# A nanobody against a GyrI-like protein from Methanobacterium

How does a binder grip a surface where acidic side chains lie among greasy ones? Carboxylates pay a price for leaving water unless they find polar partners, while hydrocarbon needs a cover of the right shape. This site, on a GyrI-like small molecule binding domain-containing protein from Methanobacterium, poses both problems. Every structure and outcome here is a model's prediction, untested by experiment.

The target sequence: MSIEIGNRVFDGPHLLKDWDPLNFPSIYAILMKPDPKNEPESYQLLYICESSEFSELESGLDHPQYEYWFKEAGFKSNVYIGAHVMPNSTFEDRKLLKNALISMYEPVCNSQSNAP

The starting nanobody: QVQLQESGGGLVQAGGSLRLSCAASGGTFSRYNMGWFRQAPGKEREFVAASESRGGRTYYADSVRGRFTISRDNAKNTVYLEMNSLKPEDTAVYYCAAVPPNFLVIRSASAYDFWGQGTQVTVSS

Numbering runs sequentially along each chain, rather than by an antibody scheme. At the outset, binder R31 in CDR1 and R54 in CDR2 pair with target E106, and binder R57 in CDR2 pairs with target E4. CDR3 supplies the remaining contacts. Each trial edits the binder and is compared with the incumbent, the best design so far.

## CDR3 and the target's loop and strands

Does S110N damage binding? It doesn't; predicted binding is stable. This CDR3 serine only grazes target D35 and E39, whereas the longer asparagine rests against E39 and hydrogen-bonds to it. The new bond may merely replace one with water, and the starting design stays.

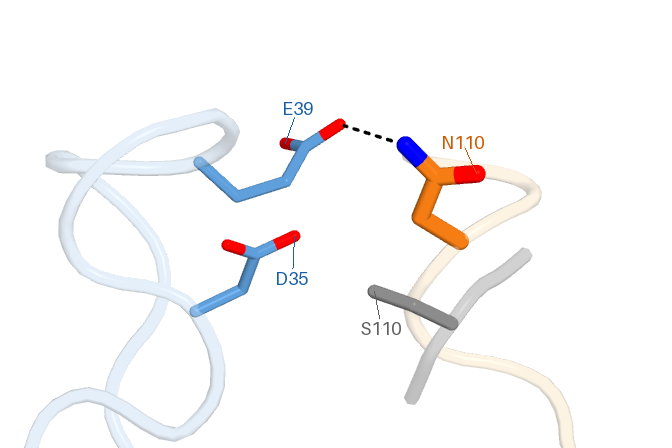
S110N near target D35 and E39, with the old side chain gray, the new one orange and target residues blue. Here and below, any dashes link polar atoms that lie close in one sampled model; a bond that most other predictions lack is treated as absent in the text.

Should N102L with L104W be considered a gain-of-binding variant? No, it is predicted to lose binding. Binder N102 hydrogen-bonds to the backbone of target L45 and Y105, while binder L104 nestles among target I5, L31, L45 and Y105. The variant has no reliable placement. Losing the amide or inserting a bulky indole could be responsible, but this trial cannot say which.

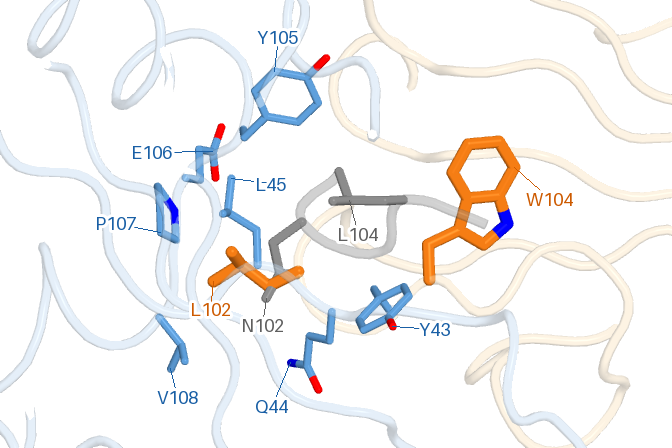
N102L and L104W, laid onto the earlier pose, near target Y43, Q44, L45 and Y105.

## Around target E106 and E4

Compared with the incumbent, does P101Y improve binding? No, predicted binding declines. The compact CDR3 proline lies against target Y105 and E106, and with tyrosine the model cannot settle on a complex. The aromatic ring may be too large for this space.

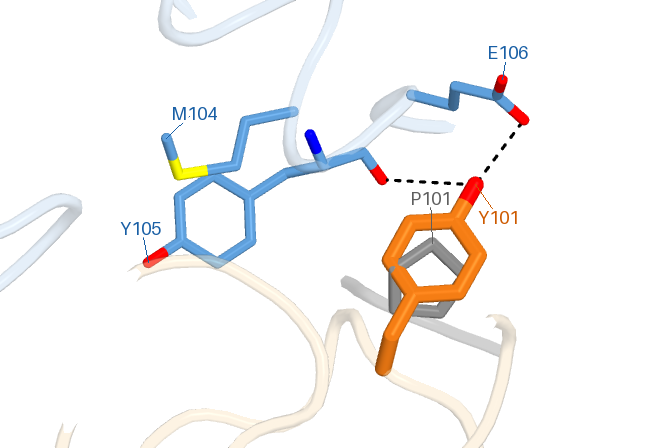
P101Y beside target M104, Y105 and E106.

Suppose R31G were present: would the nanobody be a poorer binder? Yes, a poorer one in the prediction. Glycine removes the side chain that forms a salt bridge with target E106, and the binding pose becomes uncertain. That charge pair probably matters, although glycine may also loosen CDR1.

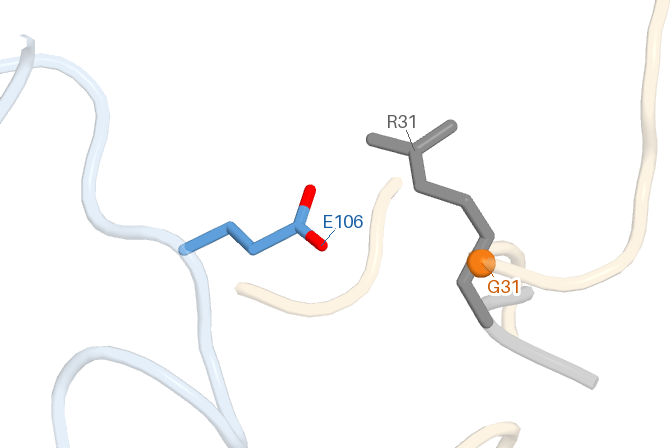
R31G opposite target E106.

What about R57N with P101D: gain, loss or wash? A predicted loss. Asparagine cannot reproduce the salt bridge from binder R57 to target E4, and aspartate brings negative charge to a position facing target E106. No dependable pose emerges, and either edit could be the cause.

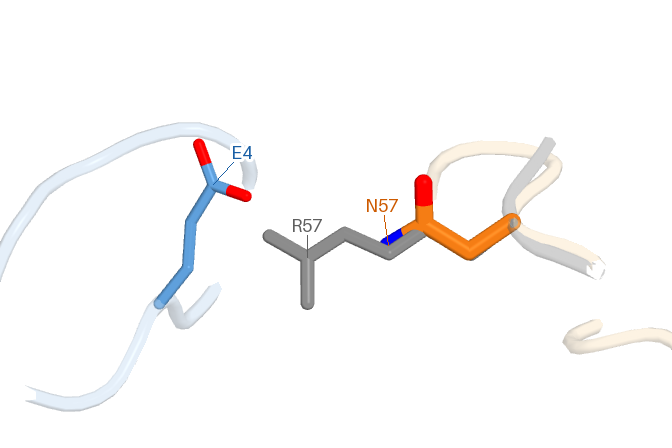
R57N, laid onto the earlier pose, near target E4.

## The heart of CDR3

Does N102Q harm binding? It doesn't; computed binding holds steady. Glutamine keeps the backbone-to-backbone bonds with target L45 and Y105 and still touches Q44, but gives up asparagine's packing on L45 and its additional bond to that backbone. The main-chain pairing may matter more than the exact reach of the amide. The incumbent remains.

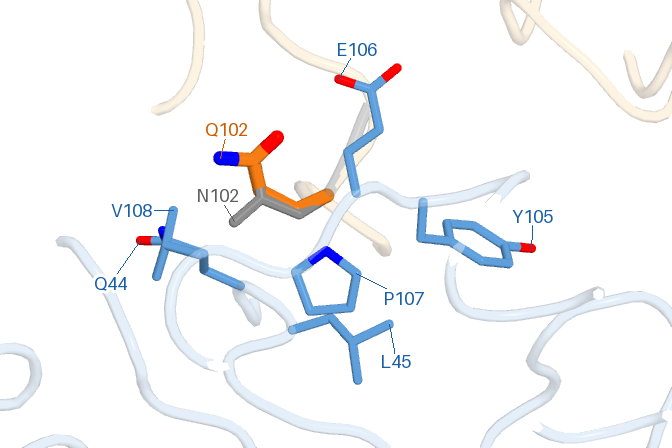
N102Q near target Q44, L45 and Y105.

Is P101I a gain-of-binding variant? Yes, it is predicted to gain binding, and it becomes the incumbent. Isoleucine touches target Y105 and E106, just as proline does. Nearby, binder N102 trades its backbone bond with target Y105 for packing, binder S110 gains a hydrogen bond to target E39, and binder S108 stops packing on E39. Perhaps a branched hydrocarbon fits better, or the loop resettles without proline's constraint.

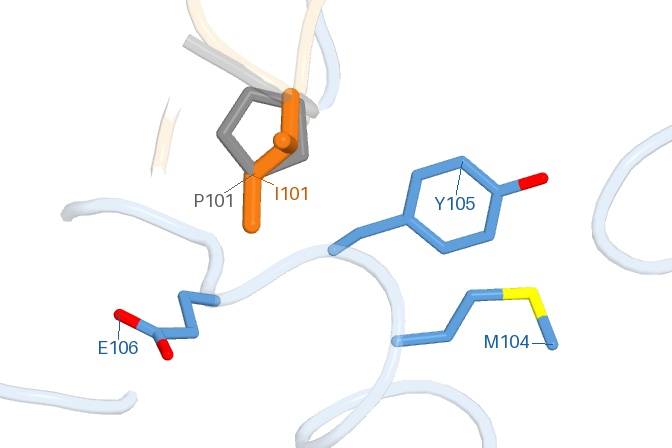
P101I against target M104, Y105 and E106.

Does F103Y with A111L improve on this incumbent? Yes, predicted binding improves greatly, and both edits carry forward. Tyrosine keeps phenylalanine's contacts with target P34 and Q44. Leucine reaches target P34 and E39, where alanine has no lasting contact. Binder R54 also gains packing on target E106, while binder S110 loses its packing on E39. Leucine's added nonpolar cover is an attractive explanation, but neither edit is tested alone.

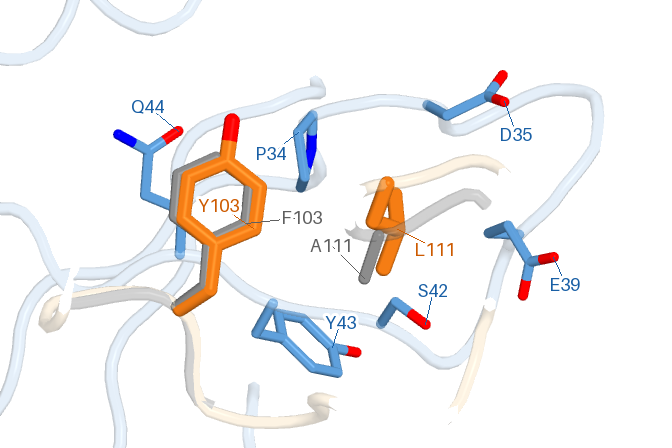
F103Y and A111L near target P34, E39 and Q44.

## The target's E39–S42 loop and the nonpolar patch

Would V105D make a poorer binder? No, a better one by prediction, and it is the new incumbent. Valine simply touches target S42; aspartate also hydrogen-bonds to it. Binder L104 gains packing on target Y43, and binder S108 regains it on target E39. These gains apparently outweigh the aspartate's closeness to the like charge of E39.

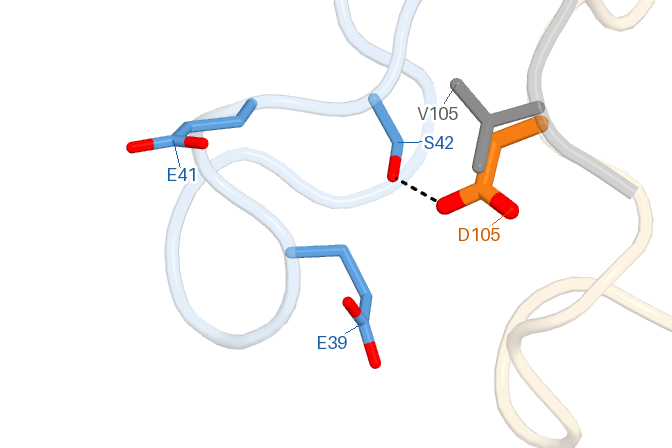
V105D near target E39, E41 and S42.

Is R31L with L104S a gain, a loss or a wash? A large predicted loss. Leucine cannot maintain the salt bridge to target E106. Serine is too small and polar to replace binder L104, which now lies against target I3, I5, Y43 and Y105. The model finds no convincing complex, and the blame cannot be divided between the edits.

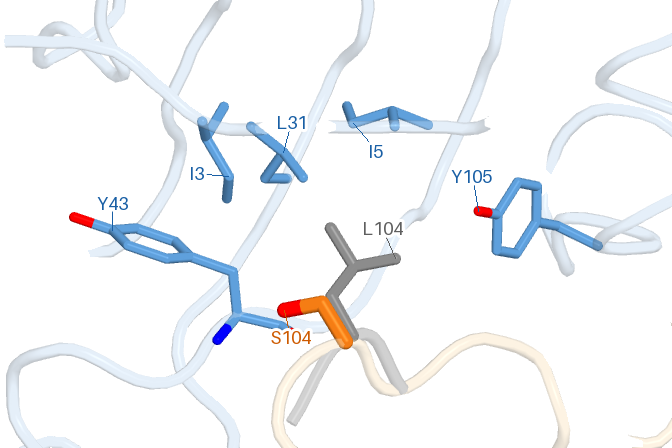
L104S, laid onto the earlier pose, among target I3, I5, L31, Y43 and Y105.

Does S108D damage binding? It does; predicted binding suffers. Serine touches target E39 and hydrogen-bonds to it, whereas aspartate loses both contacts and sets a negative charge nearby. Repulsion is the likely cause, even though binder D105 is no longer close to E39.

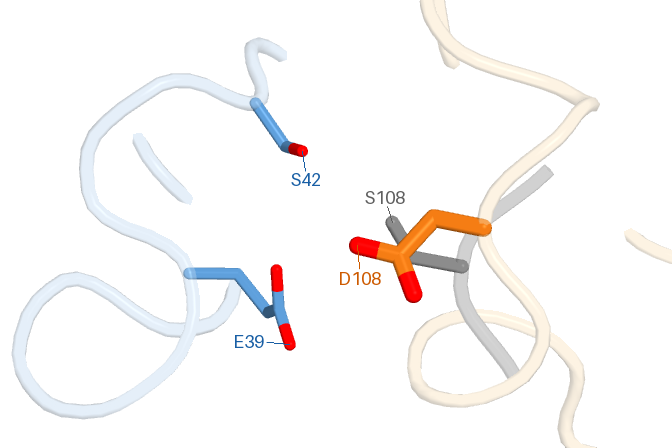
S108D near target E39 and S42.

Should R54L with L104Y count as a gain? No, it loses heavily in the prediction. Binder R54 bonds to the backbone of target S103, lies along M104 and forms a salt bridge with E106; leucine can supply neither polar interaction. Tyrosine, meanwhile, may crowd the patch that binder L104 covers. With no trustworthy pose, both explanations stay open.

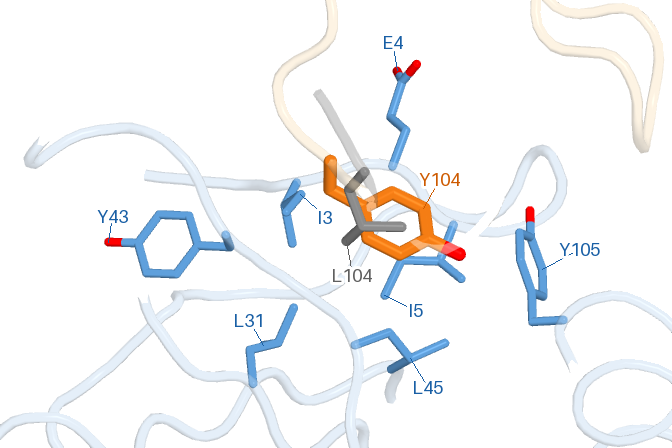
L104Y among target I3, I5, L31, Y43 and Y105.

## Along CDR3 and across to CDR2

Does Y112F bind better than the incumbent? No, predicted binding is on a par. Neither ring at this CDR3 position makes steady contact with the target, so the hydroxyl seems to matter little. Tyrosine stays.

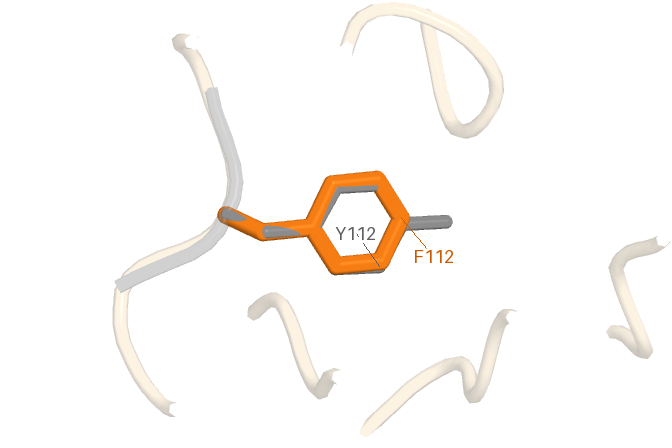
Y112F, with no target residue close enough to be drawn.

Suppose we make Y103R: is the binder poorer? No, it is expected to be about as good as before. Arginine preserves the packing on target P34 and Q44 and adds a hydrogen bond to Q44. Its long stem can apparently stand in for the ring, but the incumbent is kept.

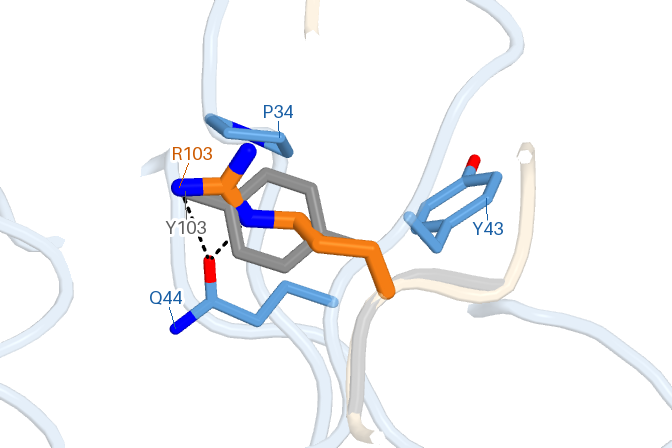
Y103R near target P34, Y43 and Q44.

And I101V with S108T: gain, loss or wash? A predicted wash, so neither is adopted. The shorter valine still touches target Y105 but loses E106. Threonine rests on target E39 without serine's hydrogen bond. Together they are tolerated, which suggests that neither lost contact is essential.

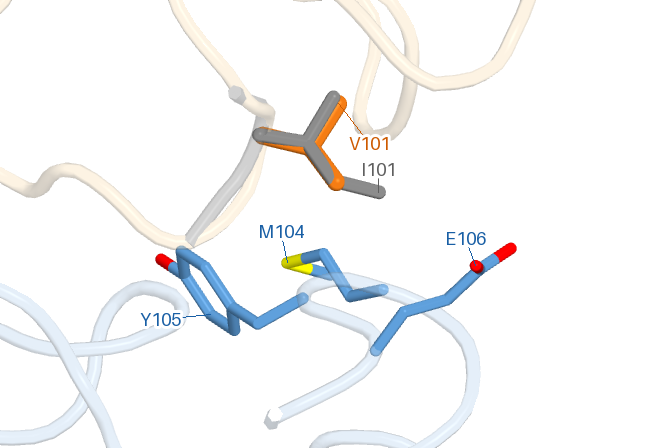
I101V beside target M104, Y105 and E106.

Does D105N weaken binding? It doesn't; modelled binding is stable. Asparagine keeps the packing and hydrogen bond with target S42 and removes the like-charge encounter with E39, while binder L111 loses contact with target P34. The benefit at this position therefore seems to come from hydrogen bonding rather than charge. Aspartate stays.

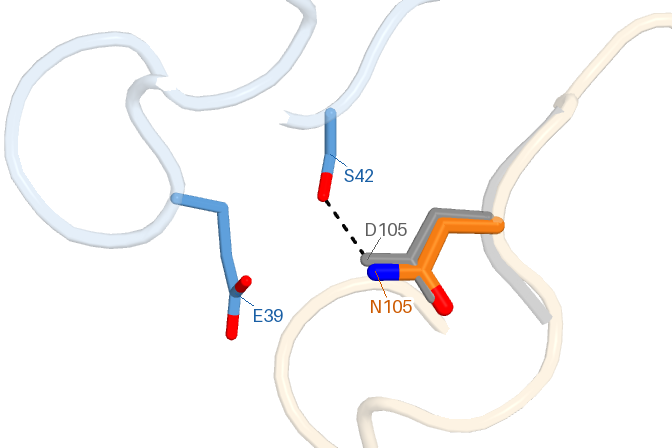
D105N near target E39 and S42.

Is G55S a gain-of-binding variant? No, it is predicted to lose binding. This CDR2 glycine has no steady target contact, and serine only brushes target M104. The contacts do not explain the loss, though the loop may need a backbone shape that glycine adopts more easily.

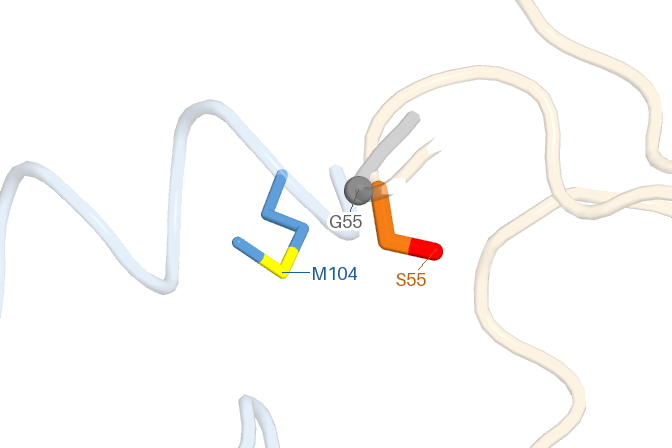
G55S near target M104.

## What the target wants

The best design carries P101I, F103Y, V105D and A111L. Its interface is modelled with confidence, and it is predicted to bind far better than the start.

Its sequence: QVQLQESGGGLVQAGGSLRLSCAASGGTFSRYNMGWFRQAPGKEREFVAASESRGGRTYYADSVRGRFTISRDNAKNTVYLEMNSLKPEDTAVYYCAAVPINYLDIRSASLYDFWGQGTQVTVSS

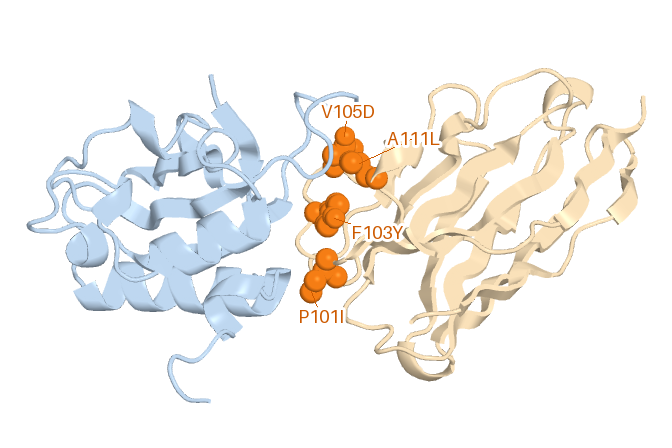
The whole final complex, with the target pale blue, the binder pale orange and the side chains that differ from the start as orange spheres.

The predictions favor arginines at binder 31 and 54 facing target E106, and at 57 facing target E4, although only 31 is probed alone. In CDR3, they favor a modest branched hydrocarbon at binder 101 against target Y105, and an amide at 102, whose backbone pairs with target L45. Leucine remains the choice at binder 104, over target I3, I5, Y43 and Y105, with the caveat that every replacement comes with a second edit.

Toward the target's loop, the favored combination is tyrosine or arginine at binder 103 and leucine at 111, both against target P34. Binder 105 does best with a short hydrogen-bonding side chain for target S42, and binder 108 with a small neutral one beside target E39. Binder 110 and 112 tolerate conservative changes.

The predictions argue against a bulky ring at binder 101, an acid at 108, stripping away the arginines, and replacing glycine 55 with serine. An extra hydrogen bond is no guarantee: it accompanies a predicted gain at binder 105, but makes little difference at 103 or 110.